Mutating a minibinder against a putative bacterial methyltransferase

The target is a putative methyltransferase from bacteria.

Target sequence: MGRRLTPKGEGEMKGKGNDGRGDNQDRDLWQTEQGFWDLLNAQYAFRFDCCASEQNKKTQQFSGNFESVHSVNMGWMNPPFSKAMAMFKHFFNVVKSGVAIYRFDNPETKIWQEVIFPNASWVFIPSGRVSYTPFDITIRGGLTRFPSALIGLNVEPPKSIKGFVLTAQRIGDNL

Starting binder sequence: MTVKEYQILIEEALRDLGFTMIDIEKKEKSIKELWISEDGNIIILVVYDFEKGDVWIFTFVRH

Co-folded model of the target and the binder:
Amino acid sequence: MGRRLTPKGEGEMKGKGNDGRGDNQDRDLWQTEQGFWDLLNAQYAFRFDCCASEQNKKTQQFSGNFESVHSVNMGWMNPPFSKAMAMFKHFFNVVKSGVAIYRFDNPETKIWQEVIFPNASWVFIPSGRVSYTPFDITIRGGLTRFPSALIGLNVEPPKSIKGFVLTAQRIGDNL
Amino acid sequence: MTVKEYQILIEEALRDLGFTMIDIEKKEKSIKELWISEDGNIIILVVYDFEKGDVWIFTFVRH
């Protein structure tokens, strides 16, 4: 399956302590990979894991060869980086509704401009990180350099995770 | 208009709208600027690509 994104809160996977208030437990769950998944799955009830193996699947139904899949309702996709362009093209071709996750590092690149932005219903950047810039891979507090982005198709944006809705405009030689 | 001319106009427009530049990354063939609104609810990333002649504006609106 290759290397792929590990979903985290802004900057890192940390065992942040509970602050003792019930309404903040969702923030603590968001800080772990499993907690982040649980928050999303509570809203979307994903039925199919597009890019998985028996060992790492997030749903009962899954594929280790997504390009051979013909139709998906409420799919989840965390694609391997080496195949992300092809996986997103297929996602938008065969998934009727669902959410994907991808690194938000250089949104001016072809995968973002030619595949993701033209086809996604929304792009969402979970908050907790002040900088959304790809200028620097420096560690904020000694942690990750790039936020995760959630990419939605025919579903509502996340309700239980705070963040920013992202839009893009191009001005240049094709204007 | 050239990418440089767009840069001048965009920076002026963002200042006129009350945005503040909070970061800039200058490379040989590109510039990336990060701007924030007065209330902090809008963050704008502008990418000036001098090699390809493109300008990209990415707007992050707090949700």

However plausible they look, all structures and binding effects here are computed, not measured.

1. Grafting F58A onto the starting design loosens its predicted grip on the target. Phe58, on binder strand 4, lies against target Pro107, Glu108, Phe117, Leu166 and Ala168. Alanine hardly reaches this largely nonpolar patch and the binder shifts, suggesting that the ring helps seat it. The starting design remains the running best.

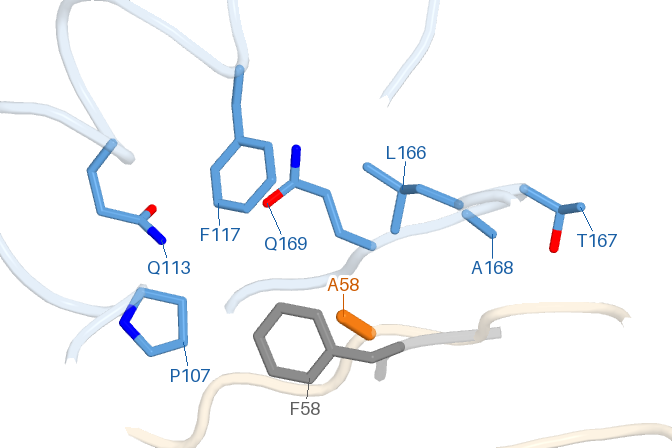
F58A, with the old side chain gray, the new one orange, and target residues including Pro107, Phe117 and Leu166 blue. Dashes in these pictures mark polar contacts in a single prediction; only those that persist from model to model count as bonds in the text.

2. Benchmarked against the running best, the D54V design ranks higher for predicted binding. This strand 4 position gives up a salt bridge to target Arg170, and valine only brushes target Ile171, Gly172, Asp173 and Leu175. Removing a negative charge near Asp173 may outweigh the lost bridge. D54V is carried forward.

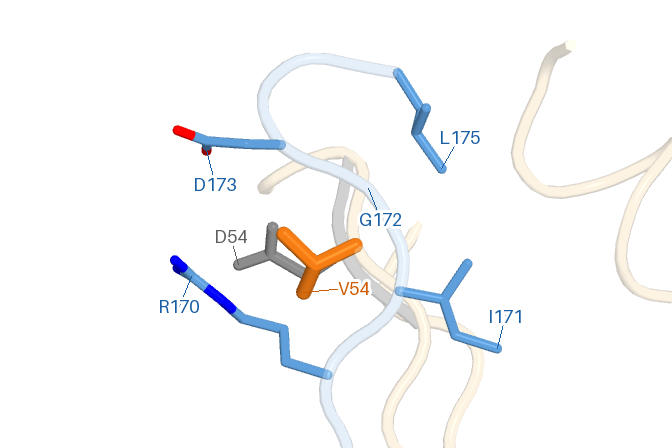
D54V beside target Arg170, Ile171 and Asp173.

3. The F58M design, modelled in complex with the target, is seemingly a far weaker binder than the running best. Methionine still meets target Pro107, Leu166 and Ala168 but loses Glu108 and Phe117. A flexible chain apparently cannot replace the ring's broad face.

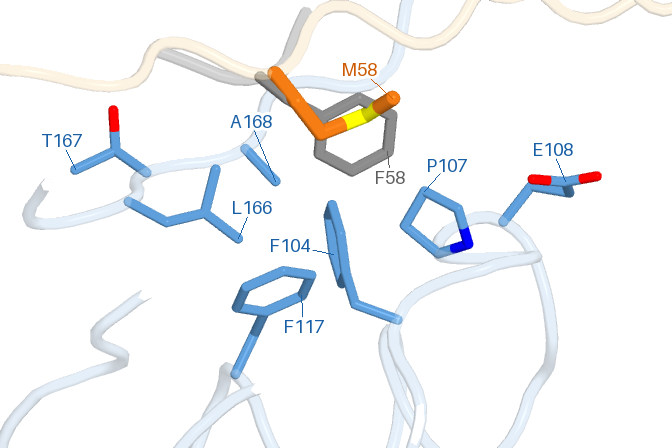
F58M among target Pro107, Glu108, Phe117 and Leu166.

4. In terms of predicted binding, F58I/T59N makes the binder far inferior to the running best. Binder Ile58 loses target Glu108 and Phe117, while neighbouring Asn59 keeps the backbone pairing with target Thr167 and adds a hydrogen bond to it. The missing ring is a likely cause, though neither mutation is tested alone.

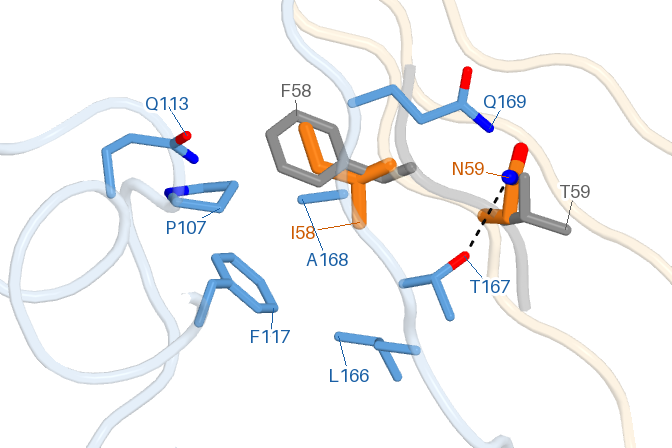
F58I/T59N with target Pro107, Phe117, Thr167 and Ala168.

5. Grafting F58A onto the running best, which now carries Val54, greatly loosens its predicted grip. The ring's packing again disappears and the binder shifts, this time breaking the salt bridge from binder Lys32 to target Glu108.

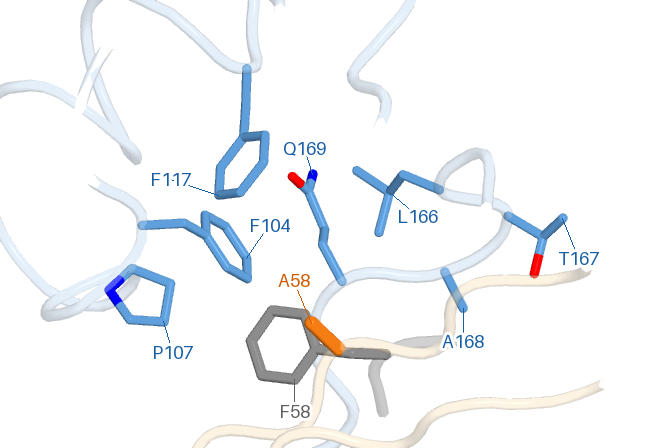
F58A near target Phe104, Pro107, Phe117 and Leu166.

6. Compared with the running best, the F60I design ranks far lower for predicted binding. Phe60, on binder strand 4, fills a hydrophobic site formed by target Phe104, Ile125, Pro134, Phe135, Phe164 and Leu166. Isoleucine loses Phe104, Pro134 and Phe135, probably because it is shorter and branches close to the backbone.

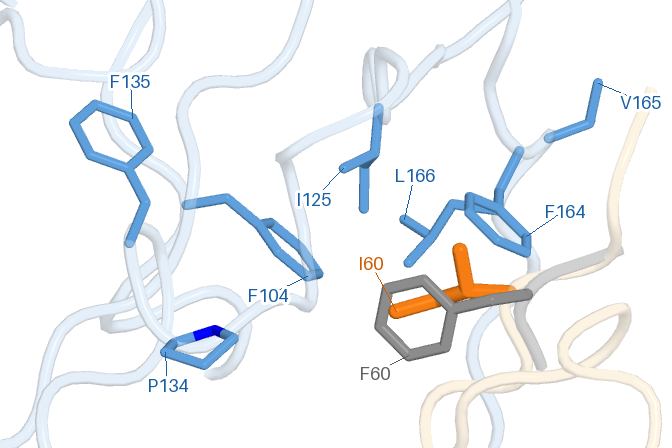
F60I among target Phe104, Ile125, Phe135 and Phe164.

7. Modelled with the target, the V55N/R62Q design appears to bind far more weakly than the running best. On binder strand 4, Asn55 adds packing and a hydrogen bond to target Ile171, and Gln62 rests on target Phe164 as arginine did. Contacts with target Asn174 and Leu175 are lost elsewhere, which may contribute, but neither mutation can be singled out.

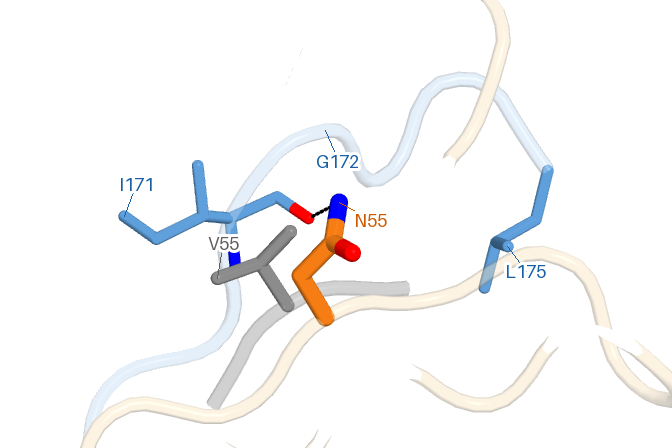
V55N beside target Ile171, Gly172 and Leu175.

8. For binding the target, L45M is expected to leave the binder on par with the running best. Leucine and methionine both reach from binder strand 3 to target Pro107, so they seem to do the same nonpolar job. Leucine stays.

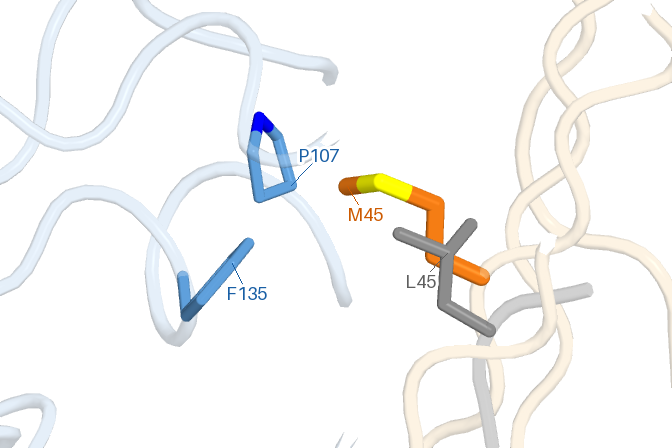
L45M with target Pro107 and Phe135.

9. Introducing F58W into the running best loosens its predicted grip. Tryptophan gains target Phe104 and a hydrogen bond to target Gln169, but loses Phe117 and Ala168. The binder also shifts, suggesting that the larger ring fits only by disturbing the surrounding interface.

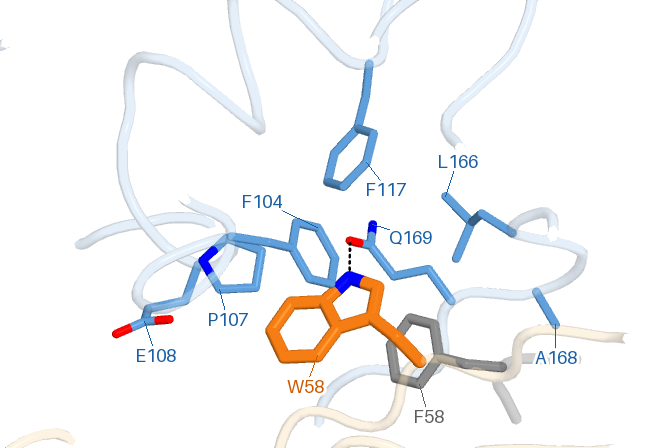
F58W among target Phe104, Pro107, Phe117 and Gln169.

10. Benchmarked against the running best, the V54R design ranks about equally for predicted binding. Where valine made only glancing contact, arginine forms a salt bridge with target Asp173 but also approaches the positive target Arg170. Attraction and repulsion may cancel, and valine is kept.

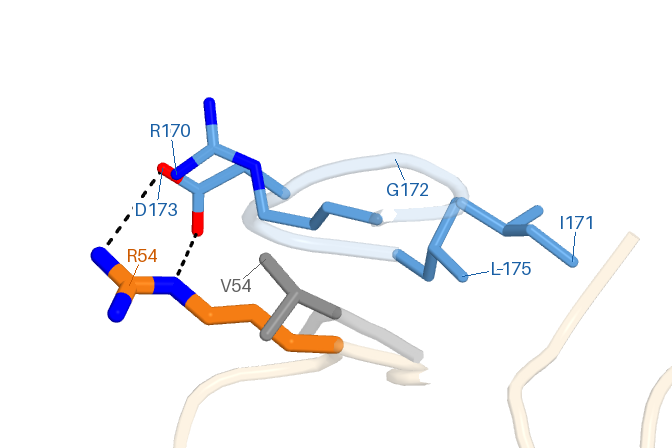
V54R near target Arg170 and Asp173.

11. The M1Y design, modelled in the complex, seems to bind much like the running best. The binder's first residue only grazes target Leu175 as methionine and finds no lasting partner as tyrosine, so it probably contributes little. The mutation is not kept.

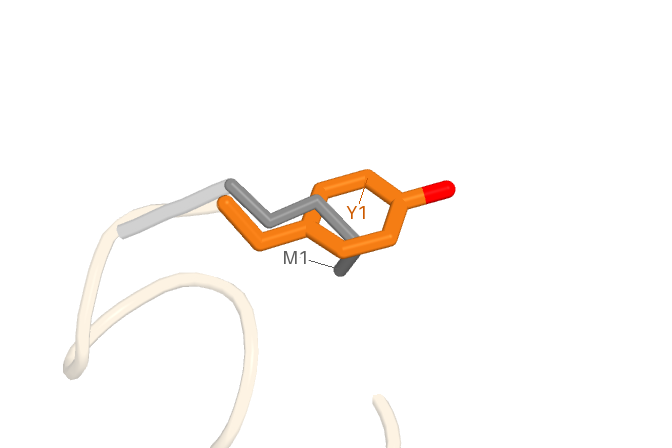
M1Y, with no target residue near enough to draw.

12. In terms of predicted binding, T59I makes the binder inferior to the running best. Isoleucine keeps the backbone bond to target Thr167 and adds backbone bonding and packing with Ala168. However, binder Tyr6 loses target Ile171 and binder Ile43 loses target Pro134, so the local gain may cost more elsewhere.

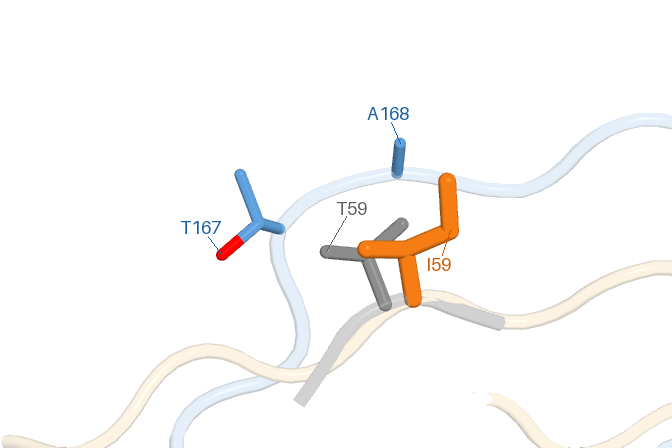
T59I beside target Thr167 and Ala168.

13. Grafting V55G onto the running best leaves its predicted grip essentially unchanged. The backbone hydrogen bond to target Ile171 needs no side chain and survives. Binder Ile10 and Tyr48 now meet Ile171, perhaps offsetting contacts lost at target Asn174 and Leu175. Valine stays.

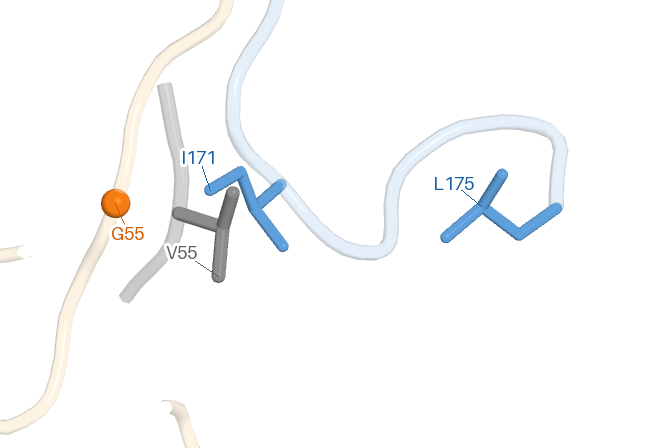
V55G with target Ile171 and Leu175.

14. Set against the running best, the L45V/F60V design ranks far lower for predicted binding. Binder Leu45 had covered target Pro107, and Phe60 the hydrophobic site around target Phe135. Shortening both plausibly removes too much packing, but the complex cannot be modelled reliably, so the new contacts are unknown.

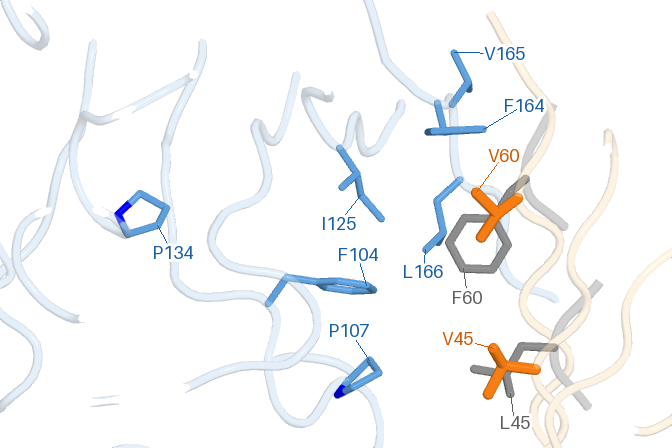
L45V/F60V with target Phe104, Pro107, Ile125 and Phe164.

15. Modelled with the target, the K32R/T59I design is seemingly a far weaker binder than the running best. On binder strand 2, Arg32 keeps lysine's bonds to target Asn106 and Glu108 and adds one to the Asp105 backbone. Binder Ile59 again gains target Ala168, but the binder shifts and sheds contacts elsewhere. T59I is already unfavorable alone, and arginine's own effect is uncertain.

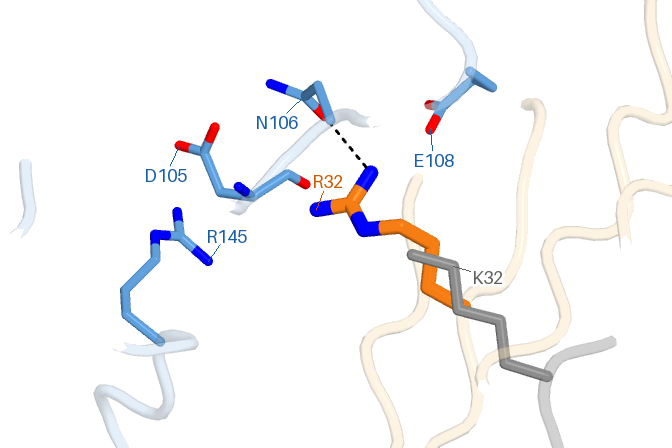
K32R near target Asp105, Asn106 and Glu108.

16. For binding the target, W56K is expected to make the binder far inferior to the running best. Trp56, on binder strand 4, lies against target Glu108, Gln113 and Arg170. With lysine, no dependable binding arrangement emerges. Loss of the flat ring and repulsion from Arg170 are both possible reasons.

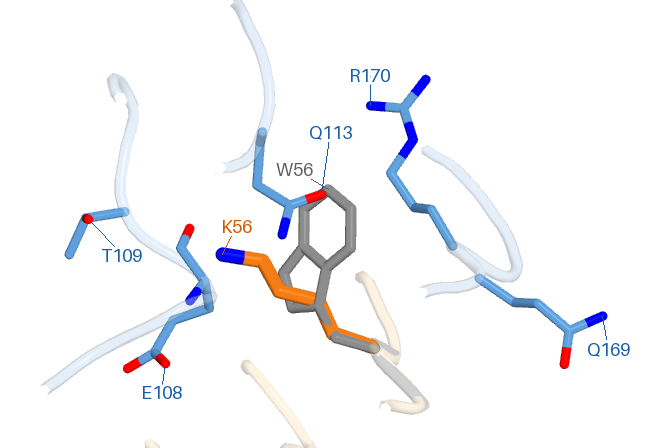
W56K laid onto the earlier design's pose, with target Glu108, Gln113 and Arg170.

17. Grafting K27R/F60M onto the running best improves its predicted grip. Binder loop residue 27 has no stable target contact before or after. Met60 keeps the ring's partners except target Pro134, reaching Phe104 and Phe135 where isoleucine could not, and binder Asp23 gains target Leu143. A long, pliable side chain may suit the site, though the mutations are not tested separately. Both are carried forward.

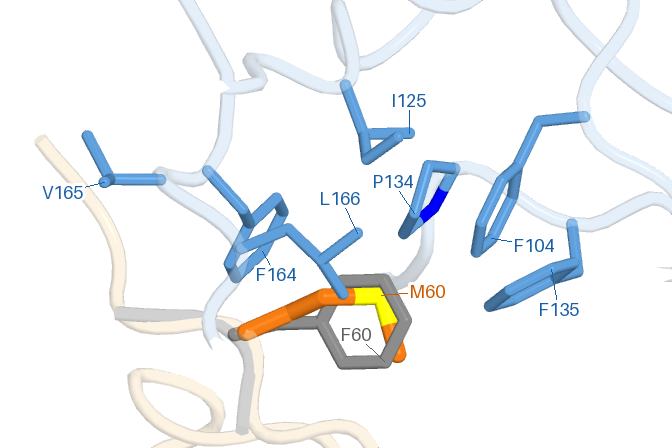
F60M among target Phe104, Ile125, Phe135 and Phe164.

18. Benchmarked against the new running best, the W56Y design ranks higher for predicted binding. Tyrosine meets target Glu108, Gln113 and Arg170 just as tryptophan did, so the contacts do not explain the gain. A smaller ring with a hydroxyl may suit these polar neighbours. W56Y is carried forward.

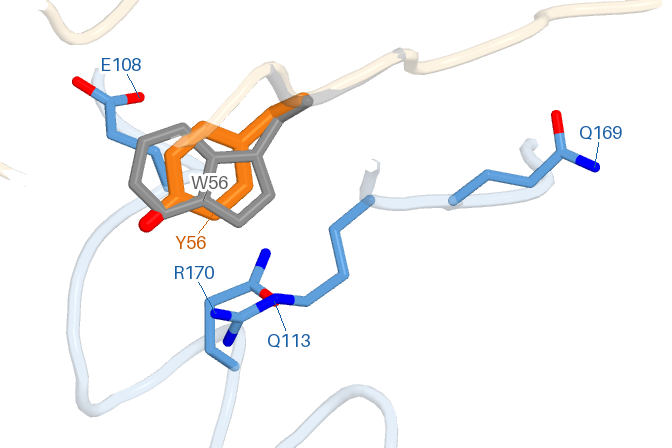
W56Y beside target Glu108, Gln113 and Arg170.

19. The V55I design, modelled in the complex, seems no different as a binder from the running best. Isoleucine keeps the backbone bond to target Ile171, and its extra carbon adds no packing. Valine stays.

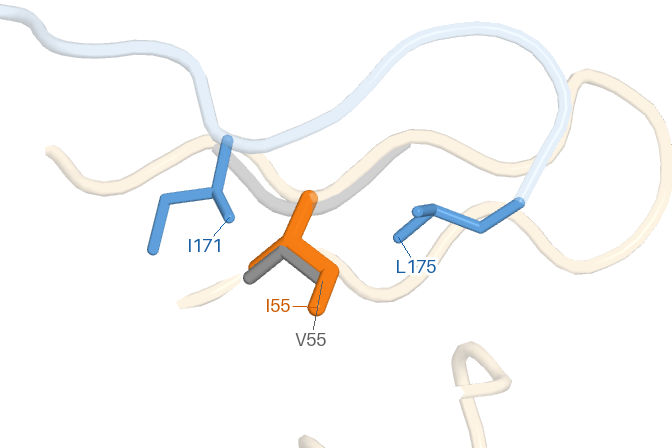
V55I near target Ile171 and Leu175.

The best overall is design 18, which carries K27R/D54V/W56Y/F60M and is predicted to bind far better than the start.

Final binder sequence: MTVKEYQILIEEALRDLGFTMIDIEKREKSIKELWISEDGNIIILVVYDFEKGVVYIFTMVRH

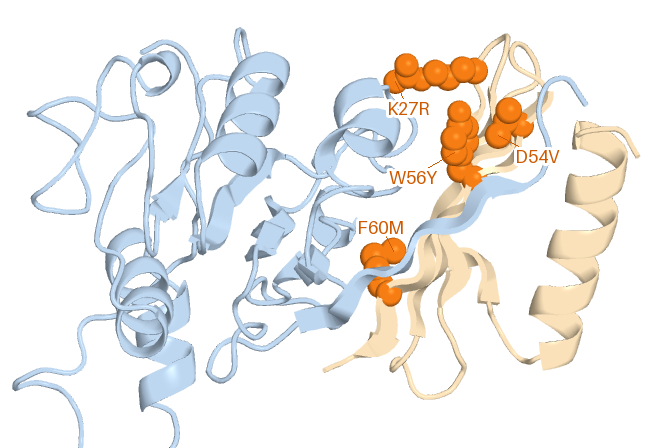
The final complex, with the target pale blue, the binder pale orange, and side chains that differ from the start as orange spheres.

The predictions favor a binder whose strand 4 pairs with the target strand from Gly163 to Ile171, through backbone hydrogen bonds from binder residues 55, 57, 59, 61 and the terminal 63. The side chains between them carry much of the packing. Position 58 wants phenylalanine, the only residue tried there that packs against target Phe117. Position 56 favors an aromatic ring, preferably tyrosine, against target Glu108, Gln113 and Arg170. Position 60 needs a hydrophobic side chain long enough to reach target Phe135: phenylalanine or, as tested alongside K27R, methionine. Position 54 does better with valine or arginine than with aspartate.

The predictions argue against smaller or larger residues at binder position 58, short branched ones at 60, lysine at 56, isoleucine at 59 and the V55N/R62Q pair. The single mutations tried at positions 1, 45 and 55 make little difference. An added hydrogen bond or salt bridge does not by itself improve predicted binding, and this target appears to reward side chains that fit while preserving the strand pairing.